# Reading a nanobody–glyoxalase interface, swap by swap

The target is a bacterial glyoxalase: MIKKVAFFSHRSKDVEQDKRFYGELLGLKLAMNHEDKWIEFDTPEGKTIAIETFSPEGTPPTLALETDDIEAEVARLKSEGVEFRGEIMDNKVCKMAFAIDPSGNTVMLHQIEPARLAQMEAAKEAQS

The starting binder is a nanobody (VHH): QVQLVESGGGLVQPGGSLRLSCAASRSLSRIFTVGWYRQAPGKERESVASHFFNGFTYYADSVKGRFTISRDNAKNTVYLQMNSLKPEDTAVYYCTTFDFDDFEESWGQGTQVTVSS

The two are predicted to dock like this:
């Protein structure tokens, strides 16, 4: 089941200039920086804008939607005829899959790994 | 941790073709992005072509329609087919990968392409 917007991601051409734009000019809070390859900025309401340097140049901005069971959601959407590009990929942090909407836009389905989610929730409670 | 070895470079006349190959030491099925960069003497390194695991591709304007990137996951190999070569394509060409598992970038040693009559 889709739970929320996870983030929007933008392909960066110049990570230092984009860090200044989002962090200094727009004043968003730097929430995570993984070696300048994936950087998250949070709005005051806690919405996440990511910039990344690993997709090809020209990769359009990508909407990511969080699901609580990506395998089930991908299987269900494929049974409804939704096109997916590539397989579900996973790592220690998250799983992702790329659906194509009826207009031809790429939409990411995202599921954060349970251990990572628990860490994030513990960090929020420590701050409250 | 991914080791990359390029091959297929050499001397070719204008209008000719070359196919560069890049052998990876690990399965490409876990690789986000494969790409080719080039660097001519005295110039900055520039992206030539990239291939995302979901099929999305990028080509520099200077090579669109002439170059084709592809990957063969069964052979753990990335290819760059270069057609209609011009003297301006003379450069050292580097294969690159970006690993999904640890977000690590890897680069090959490079292969020389020289386009000259």
């Amino acid at each position: 089941m889709i739970k929320k917007v996870a983030f929007f991601s933008h392909r960066s051409k110049d990570v230092e200039q984009d860090k200044r734009f989002y962090g200094e000019l727009l004043g968003l809070k730097l929430a995570m920086n993984h070696e300048d390859k994936w950087i998250e900025f949070d709005t005051p309401e806690g919405k996440t804008i990511a910039i990344e340097t690993f997709s090809p140049e020209g990769t359009p901005p990508t909407l990511a939607l969080e699901t609580d069971d990506i395998e089930a959601e991908v299987a269900r959407l494929k049974s409804e005829g939704v096109e997916f590009r590539g397989e579900i990929m996973d790592n220690k942090v998250c799983k992702m899959a790329f659906a194509i909407d009826p207009s031809g836009n790429t939409v990411m389905l995202h599921q954060i790994e349970p251990a990572r989610l628990a860490q994030m929730e513990a960090a929020k409670e420590a701050q409250s | 941790q991914v080791q990359l070895v390029e091959s297929g470079g050499g001397l070719v006349q204008p209008g000719g073709s070359l196919r560069l190959s890049c052998a990876a030491s690990r399965s490409l099925s876990r690789i986000f992005t494969v790409g080719w960069y080039r660097q001519a003497p005295g110039k900055e390194r520039e992206s030539v072509a990239s291939h995302f695991f979901n099929g999305f591709t990028y080509y520099a304007d200077s090579v669109k329609g002439r170059f084709t990137i592809s990957r063969d996951n069964a052979k753990n190999t990335v290819y760059l087919q270069m057609n209609s070569l011009k003297p301006e394509d003379t450069a050292v060409y580097y294969c690159t990968t970006f690993d999904f598992d640890d977000f690590e970038e890897s680069w090959g040693q490079g292969t020389q392409v020289t386009v000259s009559s």

Residues are numbered sequentially along each chain, not by an antibody scheme. All structures and binding effects here are computer predictions, not measurements.

The site on the target combines strand residues, including His34, Lys37, Trp38, Met96, Phe98 and Thr106, with loops such as Phe54 to Pro60 and Arg85 to Asn91. Each variant makes one swap in the parent, the best design so far. The first parent is the starting nanobody, which the modelling cannot place reliably on the target.

## Methionine in place of Ser50

Should this variant count as a downgrade from the parent?

Result: Yes, a predicted downgrade. The swap trades a small hydroxyl side chain in CDR2 for a long, greasy one. Neither version docks convincingly, so contacts cannot explain the loss.

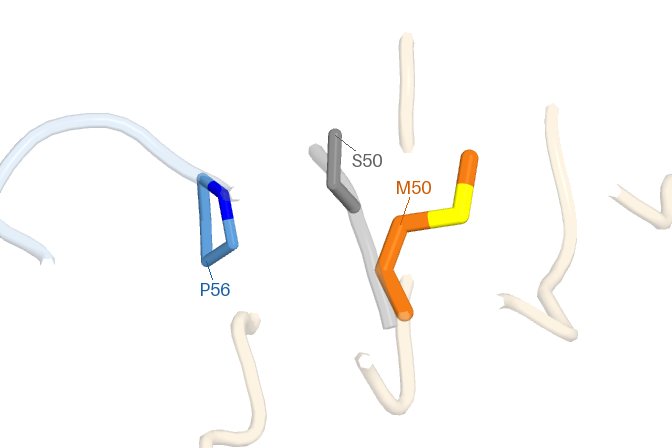
Methionine in place of Ser50 near target Pro56, with the old side chain gray, the new one orange and target residues blue, as in all the close-ups. Dashes in these pictures mark polar contacts in a single prediction; some don't hold up in repeat predictions, and the text doesn't count them.

## Methionine in place of Asn54

How does this CDR2 swap alter recognition of the target?

Result: Predicted recognition worsens. A polar amide gives way to a longer, hydrophobic side chain, and the binder's position remains too uncertain to say why that hurts.

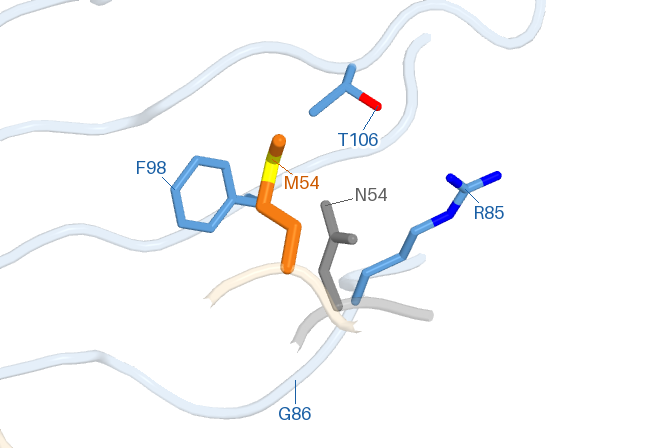
Methionine in place of Asn54, with target Arg85, Gly86, Phe98 and Thr106.

## Aspartate in place of Glu104

Does this CDR3 swap bring stronger predicted binding?

Result: No, modelled binding roughly matches the parent's. The side chain shortens but keeps its negative charge, and the binder still has no settled position. The parent stays.

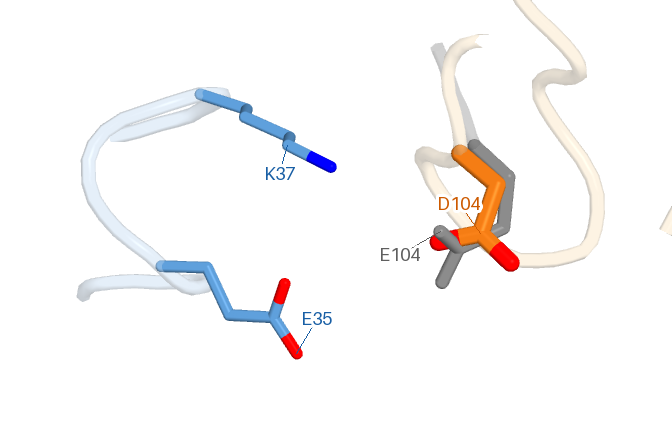
Aspartate in place of Glu104, with target Glu35 and Lys37.

## Aspartate in place of Asn54

Is this a favourable change for binding?

Result: No, it is predicted to be unfavourable. Aspartate keeps nearly the shape of asparagine while adding a negative charge to CDR2. There are no dependable contacts to interpret.

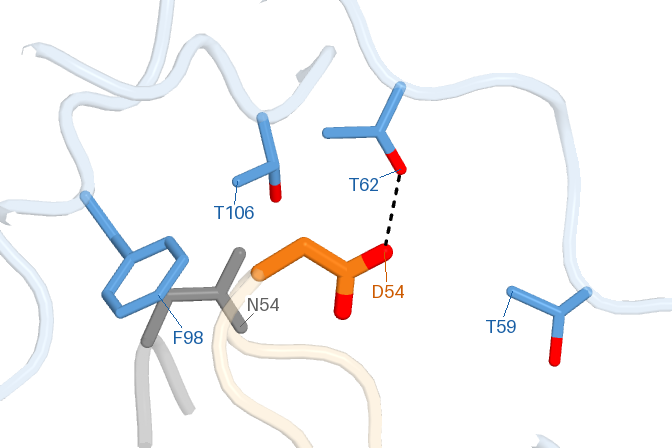
Aspartate in place of Asn54, with the old binder laid onto the new pose and target Thr59, Thr62, Phe98 and Thr106 drawn.

## Phenylalanine in place of Asn54

Is this swap beneficial, detrimental or neutral?

Result: Detrimental, in the prediction. An aromatic ring now joins a flexible hydrophobe and an acid in falling short of asparagine here. The docking is again too uncertain to supply a reason.

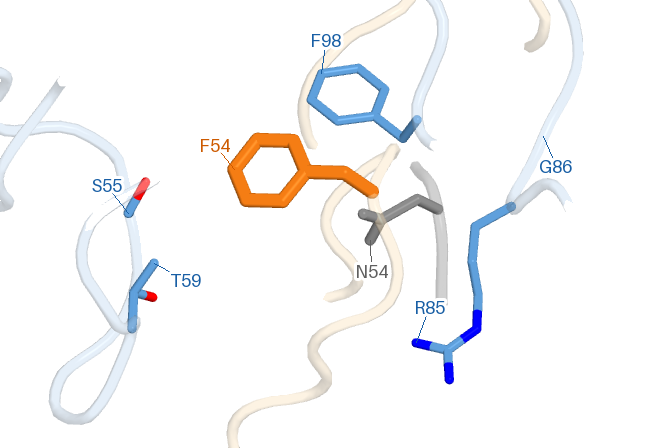
Phenylalanine in place of Asn54, with target Ser55, Thr59, Arg85, Gly86 and Phe98.

## Glutamine in place of Thr33

Is this variant a step down from the parent?

Result: Yes, a predicted step down. A short, branched side chain in CDR1 becomes a longer, more flexible amide. With neither version reliably placed, the cause is unclear, and the starting design remains the parent.

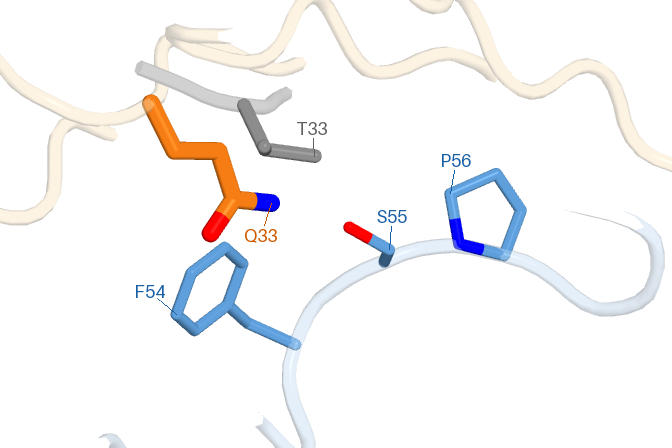
Glutamine in place of Thr33, with target Phe54, Ser55 and Pro56.

## Tryptophan in place of Phe103

What does this CDR3 swap do to recognition?

Result: Predicted recognition improves, and the variant becomes the parent. Where phenylalanine gave no trustworthy arrangement, the binder now settles into one. Trp103 rests against target His34, Lys37, Trp38 and Phe54, and makes a backbone hydrogen bond with Lys37.

Three of those neighbours have aromatic rings, and lysine offers a long hydrocarbon stem. The broader indole ring probably covers this patch well enough to anchor the loop.

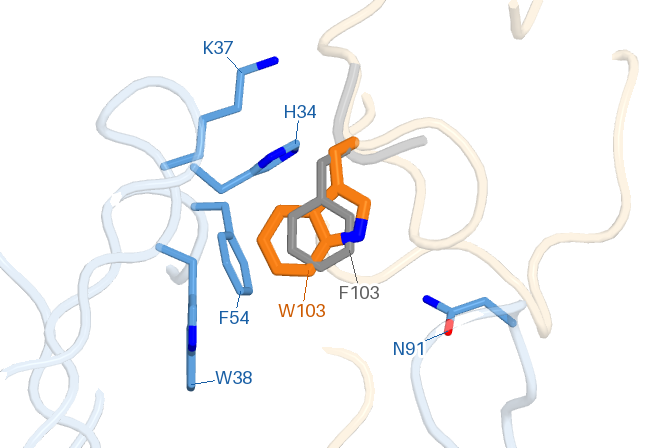
Tryptophan in place of Phe103, with target His34, Lys37, Trp38, Phe54 and Asn91.

## Isoleucine in place of Trp103

Does this swap strengthen modelled binding?

Result: No, predicted binding weakens sharply. Trp103's contacts with target His34, Lys37, Trp38 and Phe54 give way to an uncertain placement of the whole binder. Isoleucine is hydrophobic but compact and branched, which suggests that greasiness alone cannot replace a wide, flat ring.

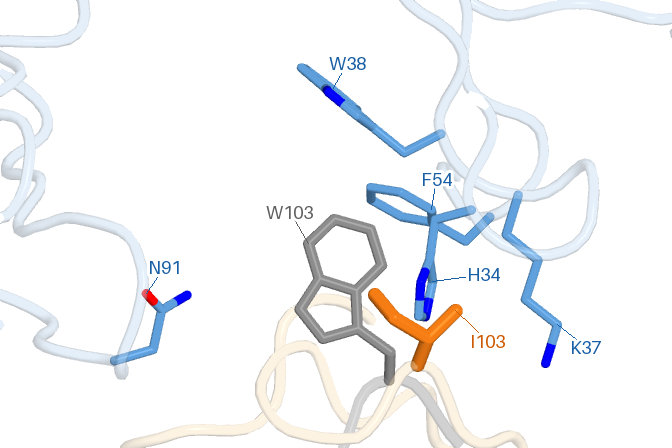
Isoleucine in place of Trp103, with target His34, Lys37, Trp38, Phe54 and Asn91.

## Tyrosine in place of Phe52

Does this CDR2 swap favour binding?

Result: Yes, it is predicted to be favourable, and Tyr52 joins Trp103 in the parent. Both the old and new rings lie against target Phe54, Ser55, Pro56 and Thr59, so the contacts do not explain the gain. The added hydroxyl may suit a loop containing serine and threonine, though no hydrogen bond from it is seen.

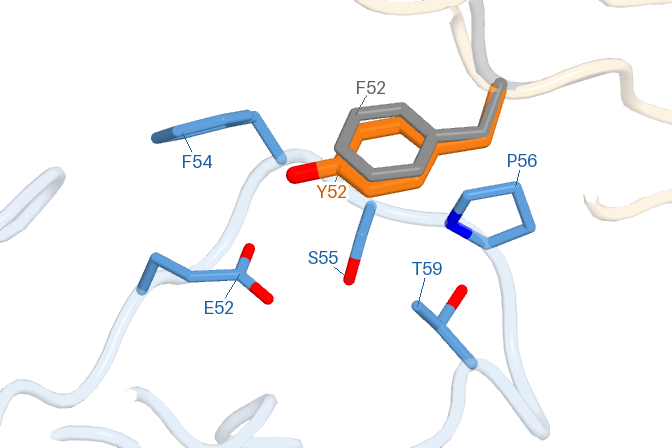
Tyrosine in place of Phe52, with target Glu52, Phe54, Ser55, Pro56 and Thr59.

## Tryptophan in place of Tyr52

Which label fits this swap: beneficial, detrimental or neutral?

Result: Strongly detrimental, as modelled. Tyr52 fits against target Phe54, Ser55, Pro56 and Thr59, whereas with tryptophan the binder loses its defined position. The double ring may be too bulky for a space that accepts a single one.

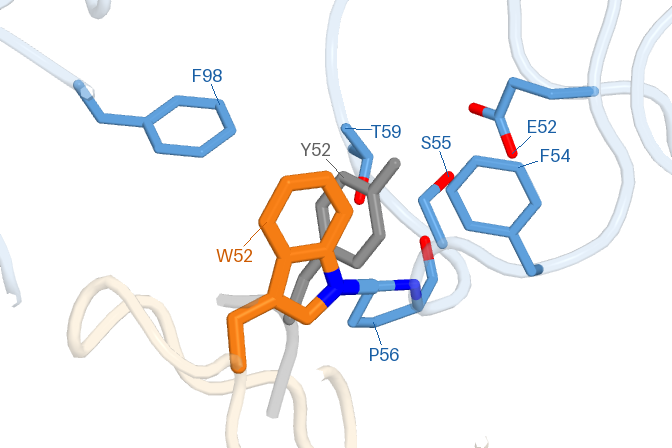
Tryptophan in place of Tyr52, with target Glu52, Phe54, Ser55, Pro56, Thr59 and Phe98.

## Glutamine in place of Trp103

Should we consider this variant a downgrade?

Result: Yes, a large predicted downgrade. In the parent, Trp103 touches target His34, Trp38 and Phe54 and keeps its backbone hydrogen bond with Lys37. With glutamine, no convincing complex emerges. Taken with phenylalanine and isoleucine, this points to a need for tryptophan's large aromatic surface.

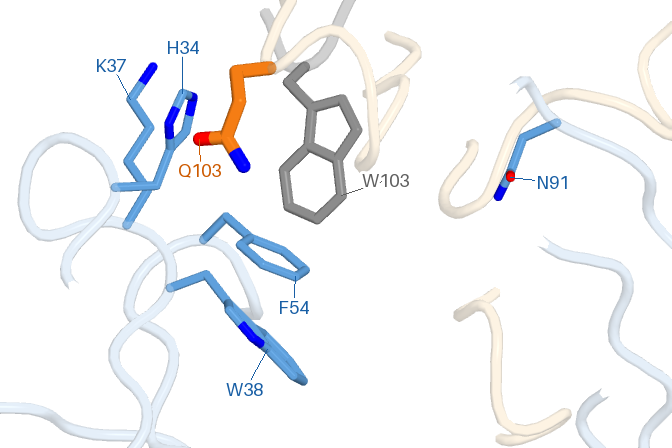
Glutamine in place of Trp103, with target His34, Lys37, Trp38, Phe54 and Asn91.

## Proline in place of Phe56

How does recognition respond to this CDR2 swap?

Result: Predicted recognition worsens greatly. The binder's Phe56 lies along target Pro56, Gly58, Thr59 and Pro60. The proline replacing it meets target Thr106 instead, and the binder shifts. Binder Phe53 loses target Met96 and Phe98, and new contacts, such as binder Phe32 with target Met89, do not compensate.

Aromatic rings stack well against prolines, so losing that fit probably matters, as may the new constraint on the backbone.

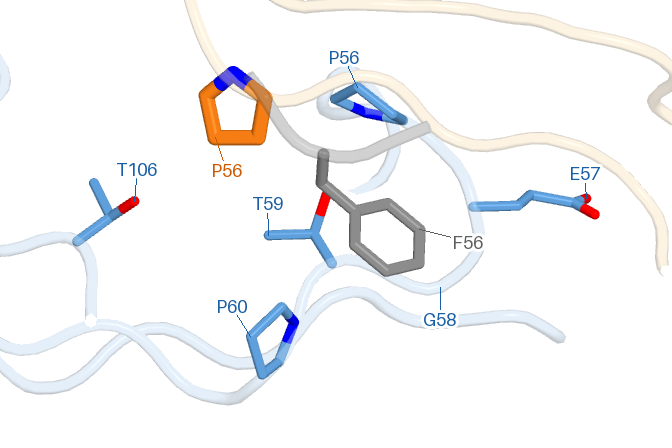
Proline in place of Phe56, with target Pro56, Glu57, Gly58, Thr59, Pro60 and Thr106.

## Proline in place of Gly55

Does this swap give stronger binding than the parent's?

Result: No, binding is predicted to weaken. Either residue only grazes target Arg85, so the changes lie elsewhere. Binder Phe32 gains target Ser55, Met89 and Phe98, while binder Tyr52 loses target Phe54 and Ser55, and binder Phe53 loses target Met96. Proline may deny CDR2 a backbone shape that glycine allows.

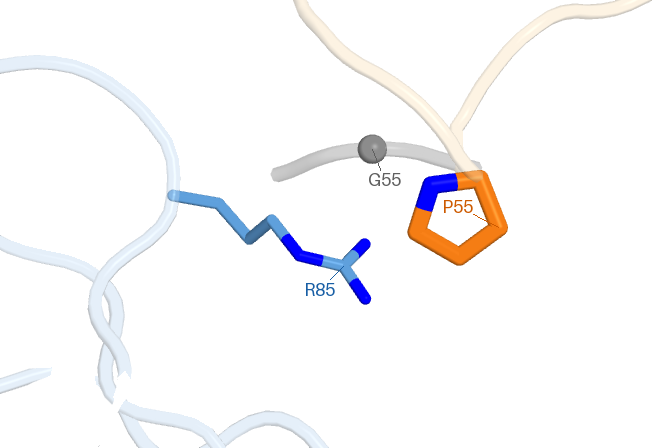
Proline in place of Gly55, with target Arg85.

## Glycine in place of Asn54

Would you call this change favourable for binding?

Result: Yes, highly favourable in the prediction, and this variant becomes the parent. Binder Asn54 rests against target Phe98 and Thr106, whereas Gly54 makes a backbone hydrogen bond with Thr106. Binder Phe32 gains target Met89 and Phe98, and binder Tyr52 also reaches that Phe98. Some contacts go, including binder Tyr52 with target Phe54 and binder Phe53 with target Met96.

Removing the side chain plausibly lets CDR2 settle against the target's strands. That fits the poorer showing of methionine, aspartate and phenylalanine, although those were tried in the starting design.

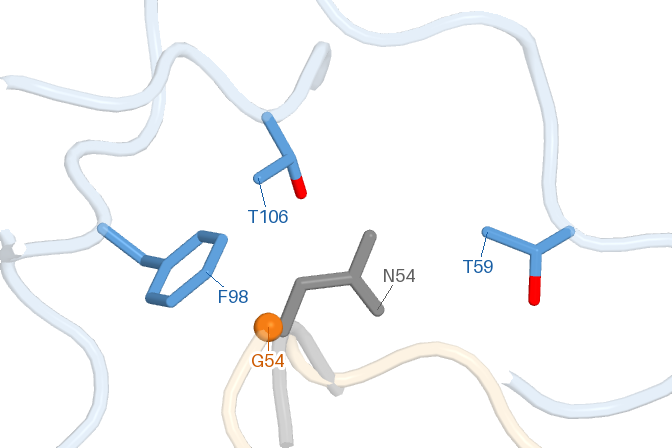
Glycine in place of Asn54, with target Thr59, Phe98 and Thr106.

## Phenylalanine in place of Tyr52

In this parent, is the swap beneficial, detrimental or neutral?

Result: Predicted to be strongly detrimental. The ring keeps target Pro56, Thr59 and Phe98 but loses Ser55, and binder Gly54 loses its hydrogen bond with target Thr106. New contacts, from binder Phe32 to target Ser55 and binder Asp101 to target Lys92, do not make up for it. Tyrosine has now beaten phenylalanine in two settings, perhaps because its hydroxyl helps position CDR2.

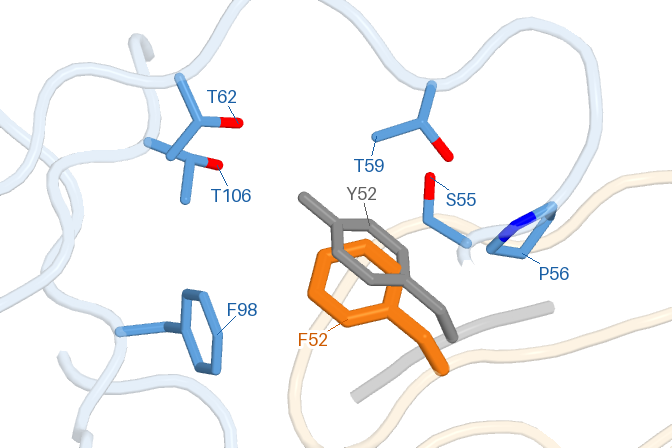
Phenylalanine in place of Tyr52, with target Ser55, Pro56, Thr59, Thr62, Phe98 and Thr106.

## Methionine in place of Phe100

Is this CDR3 variant a downgrade from the parent?

Result: Yes, a predicted downgrade. Binder Phe100 touches target Phe54, Asn91 and Met96. Methionine keeps Phe54 and picks up Met89 but gives up the other two. Binder Phe32 and Phe53 also lose target Met96 and Glu87, respectively, despite small gains elsewhere. A rigid ring seems to fill this space better than a flexible chain.

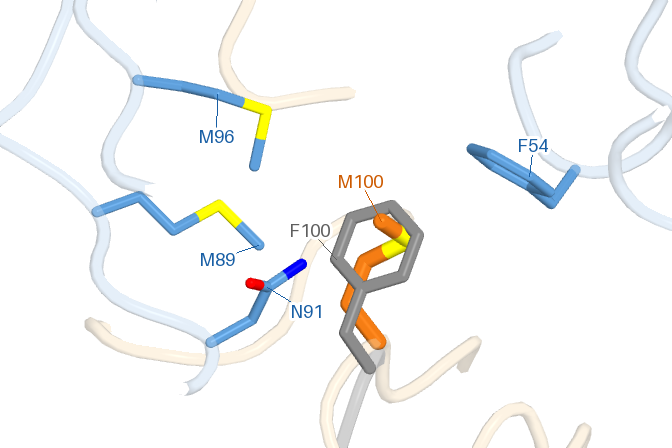
Methionine in place of Phe100, with target Phe54, Met89, Asn91 and Met96.

## The overall best design

The best design carries tryptophan in place of Phe103, tyrosine in place of Phe52 and glycine in place of Asn54. It is predicted to bind far better than the start, with a confidently modelled interface.

Its sequence is: QVQLVESGGGLVQPGGSLRLSCAASRSLSRIFTVGWYRQAPGKERESVASHYFGGFTYYADSVKGRFTISRDNAKNTVYLQMNSLKPEDTAVYYCTTFDFDDWEESWGQGTQVTVSS

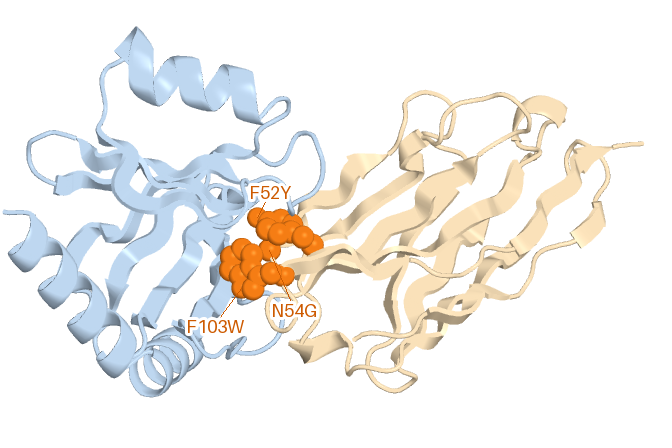
The whole final complex, with the target pale blue, the binder pale orange and the side chains that differ from the start as orange spheres.

## What this target wants from a binder

The predictions favour an interface rich in aromatic rings, each sized to its place. In CDR3, they favour tryptophan at 103, against target His34, Lys37, Trp38 and Phe54, and phenylalanine at 100, against target Phe54, Asn91 and Met96.

In CDR2, they favour tyrosine at 52 and phenylalanine at 56, both along the target loop around Pro56 and Thr59. Glycine does best at 54, where the backbone hydrogen-bonds with target Thr106, and is worth keeping at 55.

Binder Phe32 and Phe53 both cover target Met89 and Phe98, and binder Arg30 hydrogen-bonds to the backbone of target Asp90, though none of these three was varied. Binder Ser50 and Thr33 sit against target Pro56, with Thr33 also bonding to the backbone of target Phe54. Longer side chains at these two positions fared worse in the starting design.

The predictions argue against smaller side chains at binder position 103, phenylalanine or tryptophan at 52, methionine at 100, added bulk or negative charge at 54, and proline at 55 or 56.